# Nanobody substitutions against a tetratricopeptide repeat protein

The target is a tetratricopeptide repeat protein from Chloroflexota.

Target sequence: MSNKNTEWETHFQEGNSLANAGKHHNAIECFELVIDINPAHNLSWNNIGVAMICLGKYQDALPNFDRAIKIEPNYKEAYHNRGLALMETGQLQEALKDLSKSIELDDTYWSAYRHRSILYQMLKKTDESFQDYLRAKNLESKKP

Starting nanobody, numbered sequentially along the chain: EVQLVESGGGLVQAGGSLRLSCVASGITISDNTMAWYRQPPGNERDWVATIKGSSAKYADSVKGRFTVSRDNAKNTLYLQMNSLEPEDTATYYCWDNPDVIWGQGTLVTVSS

Predicted starting complex, target first:
Amino acid sequence: MSNKNTEWETHFQEGNSLANAGKHHNAIECFELVIDINPAHNLSWNNIGVAMICLGKYQDALPNFDRAIKIEPNYKEAYHNRGLALMETGQLQEALKDLSKSIELDDTYWSAYRHRSILYQMLKKTDESFQDYLRAKNLESKKP
Amino acid sequence: EVQLVESGGGLVQAGGSLRLSCVASGITISDNTMAWYRQPPGNERDWVATIKGSSAKYADSVKGRFTVSRDNAKNTLYLQMNSLEPEDTATYYCWDNPDVIWGQGTLVTVSS
Repeated sequence: MSNKNTEWETHFQEGNSLANAGKHHNAIECFELVIDINPAHNLSWNNIGVAMICLGKYQDALPNFDRAIKIEPNYKEAYHNRGLALMETGQLQEALKDLSKSIELDDTYWSAYRHRSILYQMLKKTDESFQDYLRAKNLESKKP
Repeated sequence: EVQLVESGGGLVQAGGSLRLSCVASGITISDNTMAWYRQPPGNERDWVATIKGSSAKYADSVKGRFTVSRDNAKNTLYLQMNSLEPEDTATYYCWDNPDVIWGQGTLVTVSS
């Protein structure tokens, strides 16, 4: 049974369409309209953060992922995306915690392994980087 | 430290009414956007209603039956639920927009 307001769902769909079209400022405005109606919509908080990453506003993206995670502590994509923003701001140990948490929540999440492989390379941890690279490659092929 | 404590749930027959309360401590609720959510058994948490200032919005499924309000003197958010249906059976949670804090919720069971 749905008890959702279609108004905020419409704003969410518009925001996603604008983000896919590369119109990230307009996408953020739409996701903010969602939050005005449904303030605990973790996907919209996450998507504001992603739009800010796409605009190169990595530091500004972080509070949005923080909010998404506070709403849903098991939100693997928010940890992954916060990890990416942390890598770009040079907070490499915090990024490692986030990417590792994303993998802990879903150990088939190949994008998280791929990014942690890159992070391990930045940390000069060659063996760990290679292990994550192989795991990501295996998962991307979708072989059991 | 911010705490939100829900109460007022219980067993009620279809067509009946209940008023839920959410008592806030550690914050003043008068300026906050606050919301009610509900989690039916075995399902995800769904949005029910939001109050911002004196303005309120409602999910379509509860519009006309539920009213959100607040009492600033008691630092309390209310959800008045009328014409209850079995589909309203859920654990109800309040939520504070500036700080994300889920309470333990209050169970509402609506029997046919």

All structures and binding outcomes described here are computed predictions, not measurements.

## Trial 1

The binder receives Thr33Ser, Thr50Ser, Ala59Leu and Asp99Val. Its CDR2 residue Thr50 rests against target Ile37 and hydrogen-bonds to that residue's backbone, while the other three make little or no contact. The set is predicted to impair binding severely. No reliable pose emerges, leaving the cause open.

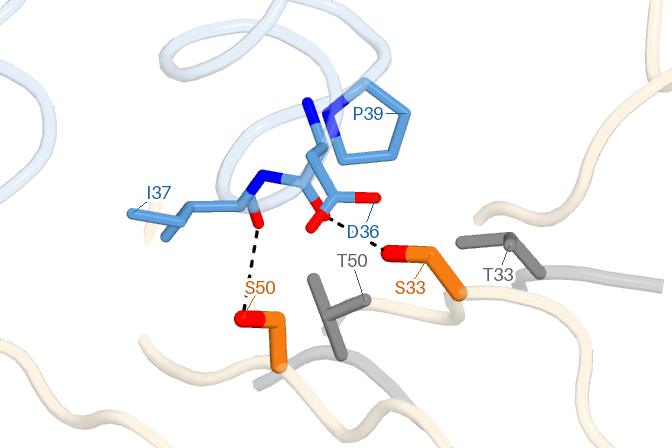
Thr50Ser and Thr33Ser, with old side chains gray and new ones orange, near target Asp36, Ile37 and Pro39 in blue. Only one of the repeated predictions is pictured each time, with dashes for its possible hydrogen bonds; the text follows the consensus of the predictions, so the two can differ.

## Trial 2

Val100Pro replaces a CDR3 residue lying against target Arg67 and Lys70. The variant is superior by the score and becomes the incumbent. Proline touches the same two residues, so the contacts do not explain the gain; its ring may restrain the loop in a suitable shape.

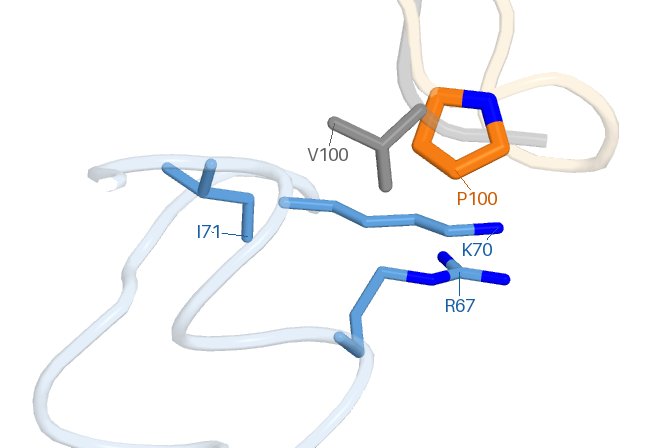
Val100Pro beside target Arg67, Lys70 and Ile71.

## Trial 3

Ala35Tyr in CDR1 joins Trp95Asp, Asn97Tyr and Pro100Ala in CDR3. Binder Ala35, Trp95 and Asn97 surround target Pro39, while Asn97 and Pro100 engage target Arg67. The combination is predicted to destabilize the complex greatly, and no dependable pose results. Exchanging a broad aromatic face for a charge, with added bulk nearby, may spoil the fit around target Pro39.

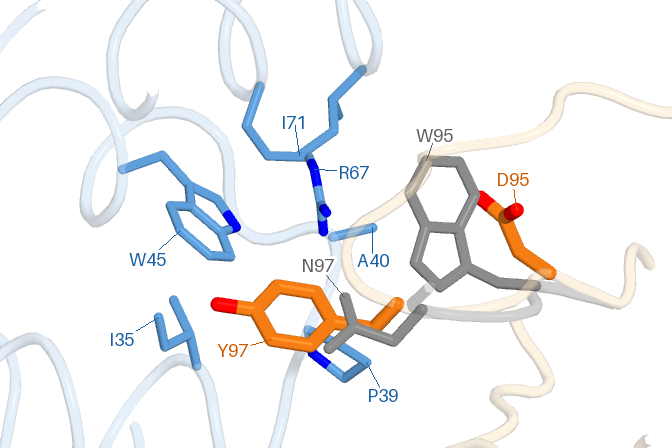
Asn97Tyr and Trp95Asp, overlaid on the earlier pose, near target Pro39, Ala40 and Arg67.

## Trial 4

This trial combines Thr50Glu, Asn97Thr, Pro98Tyr and Pro100Gly. Binder Thr50 bonds to the target backbone at Ile37, and the other three meet target Arg67, Pro98 only faintly. By the score the variant is far inferior. Its placement is uncertain, but an acid near target Asp36 and a looser CDR3 are plausible liabilities.

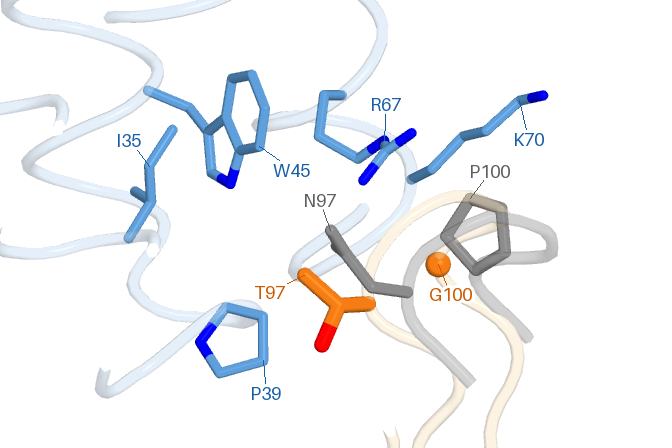
Asn97Thr and Pro100Gly, overlaid on the earlier pose, near target Pro39, Arg67 and Lys70.

## Trial 5

Thr50Asn alone alters the binder's hydrogen-bond partner for the backbone of target Ile37. It is predicted to impair binding sharply. With no trustworthy pose, the contacts offer no explanation, but this exchange between small polar residues is poorly tolerated in the present sequence.

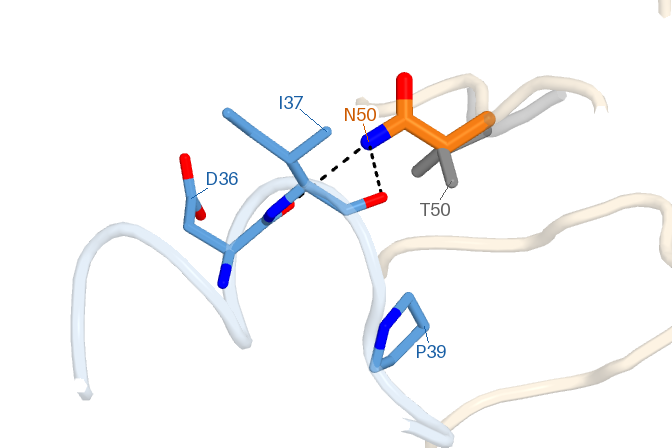
Thr50Asn beside target Asp36, Ile37 and Pro39.

## Trial 6

Thr50Asn is now combined with Thr33Gln and Lys57His. Thr33 in CDR1 grazes target Asp36 and Pro39, while Lys57 in CDR2 forms a salt bridge with target Glu7 and touches Ile37. The result is far inferior by the score.

Binder Gln33 hydrogen-bonds to the target backbone at Ile35 and Asp36, and Asn50 bonds to it at Asp36 instead of Ile37. Binder His57 keeps the packing but lacks the salt bridge. Additional hydrogen bonds evidently do not guarantee a gain.

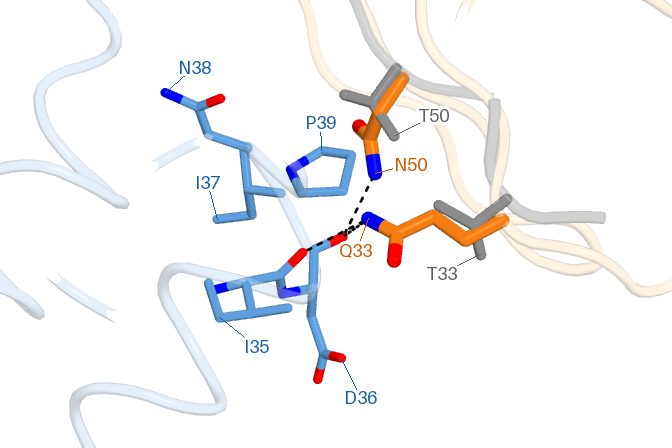
Thr33Gln and Thr50Asn along target residues Ile35 through Pro39.

## Trial 7

Asn32Asp, at a CDR1 position without steady contact, accompanies Thr33Gln and Thr50Asn, which replace the threonines beside target Asp36 and Ile37. The set is predicted to destabilize the complex, though less severely than in trial 6. Binder Gln33 and Asn50 repeat their backbone bonds, and Asp32 stays unengaged. The milder loss could reflect either retaining Lys57 or adding Asp32.

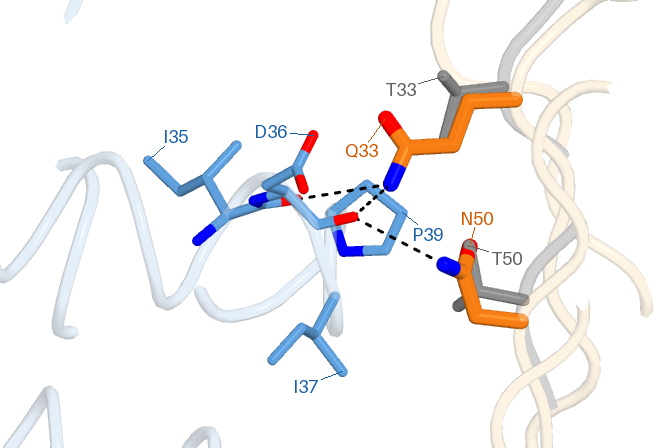
Thr50Asn and Thr33Gln near target Ile35, Asp36 and Ile37.

## Trial 8

The substitutions are Thr33Gln, Lys57His and Pro98Ala. Binder Thr33 and Pro98 only brush the target, whereas Lys57 pairs with its Glu7. Together they are predicted to improve binding, and all three are carried forward.

Binder Gln33 reaches the target backbone at Ile35 and Asp36 and lies against Pro39. His57 touches target Ile37, and Ala98 has no steady partner. Glutamine's longer reach may supply the gain, although trial 6 shows that the result also depends on binder position 50, 98 or both.

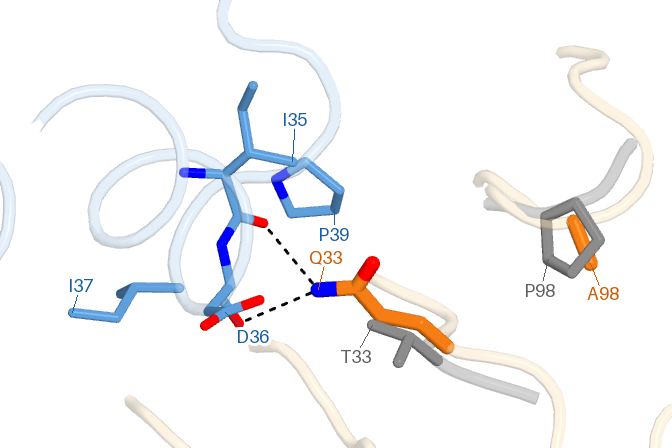
Thr33Gln and Pro98Ala, with target Ile35, Asp36 and Pro39.

## Trial 9

Asn32Asp, Thr50Asn, Ala56Leu and Asp99Tyr enter together. Of the original residues, only Thr50 steadily engages the target, at Ile37 and Pro39. The variant is predicted to stabilize the complex and becomes the incumbent.

Binder Asn50 bonds to the backbone of target Asp36 and touches Ile37, while the other three remain unengaged. It makes the same contacts in trials 6 and 7, so they do not explain the reversal. Indirect effects on loop shape or charge are possible.

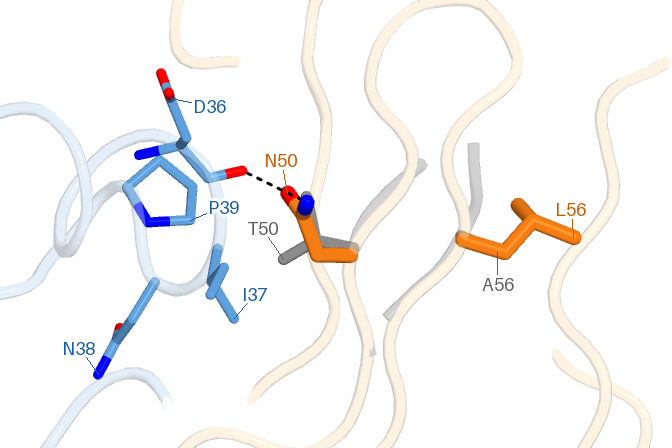
Thr50Asn and Ala56Leu, with target residues Asp36 through Pro39.

## Trial 10

Asn50Arg and His57Phe change two binder residues flanking target Ile37, and Pro100Ile changes one resting on target Arg67. The variant is far inferior by the score and lacks a reliable pose. Arginine may be too long for a site so near the target backbone.

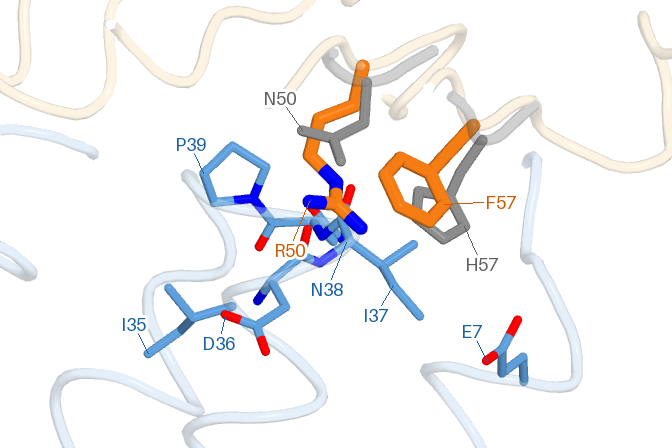
Asn50Arg and His57Phe, overlaid on the earlier pose, near target Glu7, Asp36 and Ile37.

## Trial 11

Ala35Met, Asn50Arg, Ala59Ser and Pro100Glu replace residues that respectively contact target Pro39, Asp36, Asn3 (faintly) and Arg67. They are predicted to impair binding greatly. No clear placement is found; crowding at binder positions 35 and 50 or loss of proline's rigidity could contribute.

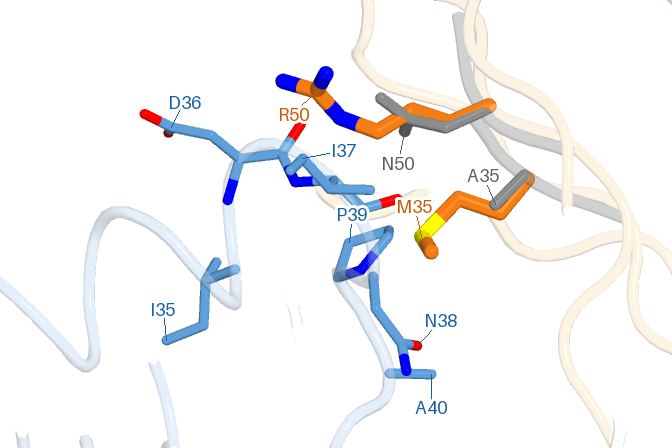
Asn50Arg and Ala35Met, overlaid on the earlier pose, near target Asp36, Ile37 and Pro39.

## Trial 12

Asn97Ser shortens a CDR3 residue that touches target Pro39 and hydrogen-bonds to Arg67 through both its backbone and side chain. This single substitution is predicted to destabilize the complex markedly. Serine retains only the backbone bond, and binder Trp95 loses its contact with target Arg67. The asparagine amide probably holds that arginine against the tryptophan.

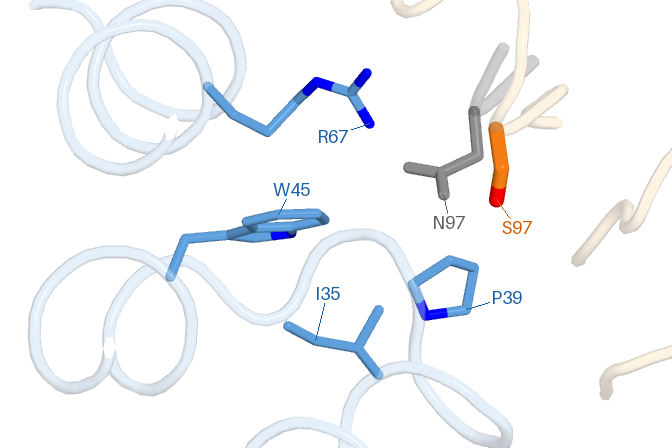
Asn97Ser near target Pro39, Trp45 and Arg67.

## Trial 13

Asp32Asn, Gln33Thr, His57Lys and Pro100Val restore starting residues. Binder Asp32 is unengaged, Gln33 bonds to the target backbone, and His57 and Pro100 touch target Ile37 and Arg67, respectively. By the score, the reversion is far inferior.

Lys57 regains its salt bridge to target Glu7 and Val100 meets target Lys70, but Thr33 has no steady contact and Trp95 separates from target Arg67. The salt bridge, even with contacts gained by binder Tyr37 and Asn50, apparently cannot offset these losses.

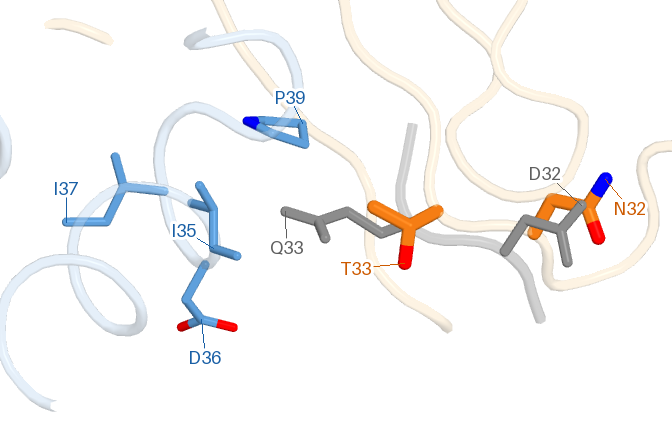
Gln33Thr and Asp32Asn, with target Ile35, Asp36 and Pro39.

## Trial 14

The binder takes Asn50Ser, Ala59Leu, Asn97Trp and Pro100Asp. Asn50 contacts target Asp36 and Ile37, Ala59 skims target Asn3, and the CDR3 pair engages target Arg67. The set is predicted to impair binding severely, with no credible pose. Losing the Asn97 amide may contribute, as trial 12 suggests.

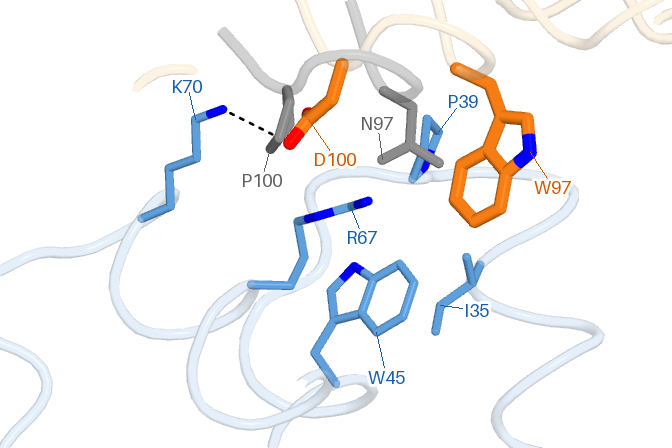
Asn97Trp and Pro100Asp near target Pro39, Arg67 and Lys70.

## Trial 15

Lys52Tyr and Tyr58Arg in CDR2 accompany Asn97Leu. Lys52 forms a salt bridge with target Asp36, Tyr58 grazes target Asn5, and Asn97 bonds to target Arg67. These substitutions are predicted to destabilize the complex greatly. The pose is unresolved, but tyrosine cannot supply the salt bridge, nor leucine the side-chain hydrogen bond.

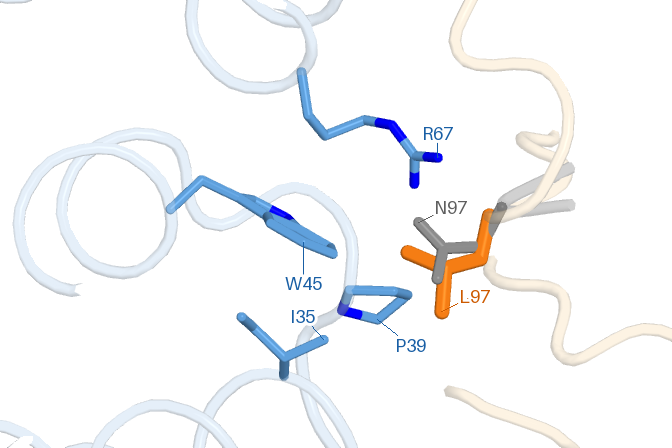
Asn97Leu, overlaid on the earlier pose, near target Pro39, Trp45 and Arg67.

## Trial 16

Asn50Thr and Lys52Tyr replace two partners of target Asp36, and Ile101Val shortens a CDR3 residue in marginal contact with target Lys70. The variant is far inferior by the score.

The binder is modelled at a different site, where Thr50 bonds to target Gln121 and Tyr52 lies against target Arg114, Ile118 and Tyr133. Binder Val101 is unengaged. Loss of the Lys52 salt bridge may release the original pose, although no trial isolates it.

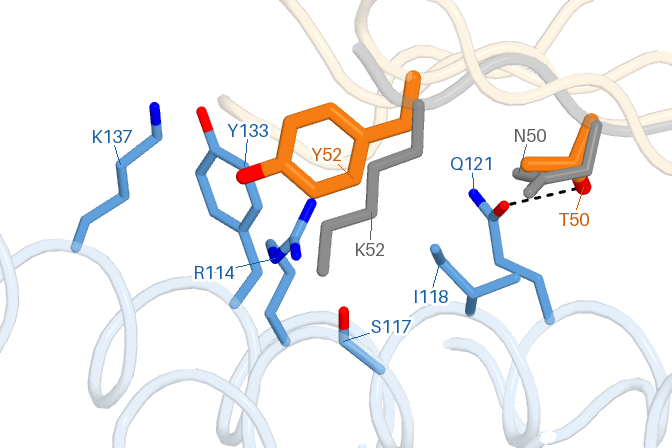
Lys52Tyr and Asn50Thr, with the old binder overlaid on the new pose, near target Arg114, Ile118, Gln121 and Tyr133.

## Final design and target preferences

The incumbent from trial 9 is the best design and is far superior to the start by the score. It carries Asn32Asp, Thr33Gln, Thr50Asn, Ala56Leu, Lys57His, Pro98Ala, Asp99Tyr and Val100Pro.

Final sequence: EVQLVESGGGLVQAGGSLRLSCVASGITISDDQMAWYRQPPGNERDWVANIKGSSLHYADSVKGRFTVSRDNAKNTLYLQMNSLEPEDTATYYCWDNAYPIWGQGTLVTVSS

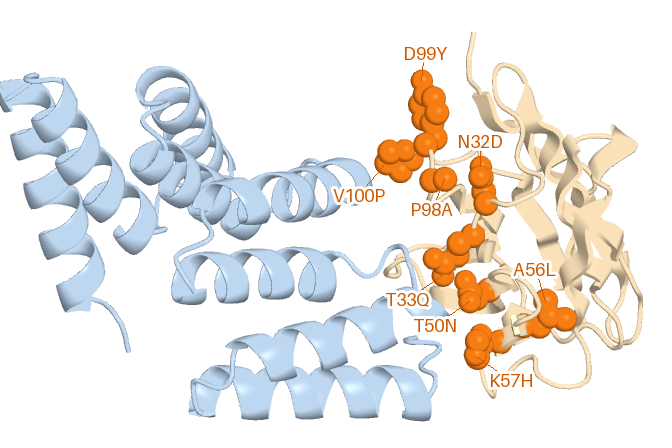
The final complex, with the target pale blue, the binder pale orange and side chains differing from the start as orange spheres.

The predictions favor a binder that hydrogen-bonds to the target backbone between Ile35 and Ala40 while covering Ile37 and Pro39. Binder Tyr37, Trp47, Trp95 and Trp102 provide aromatic surfaces, with a small Ala35 against the proline, though none is tested individually. Binder Gln33 reaches the backbone, and a positive Lys52 pairs with target Asp36. The salt bridge to target Glu7 appears dispensable.

Near target Arg67, single substitutions support asparagine at binder position 97 and proline at 100. Position 50 suits a compact polar residue, threonine or asparagine depending on the surrounding sequence. The predictions disfavor replacing Asn97 and, on the weaker evidence of combined substitutions, placing long or bulky side chains at 35 or 50 or removing Lys52 or Trp95.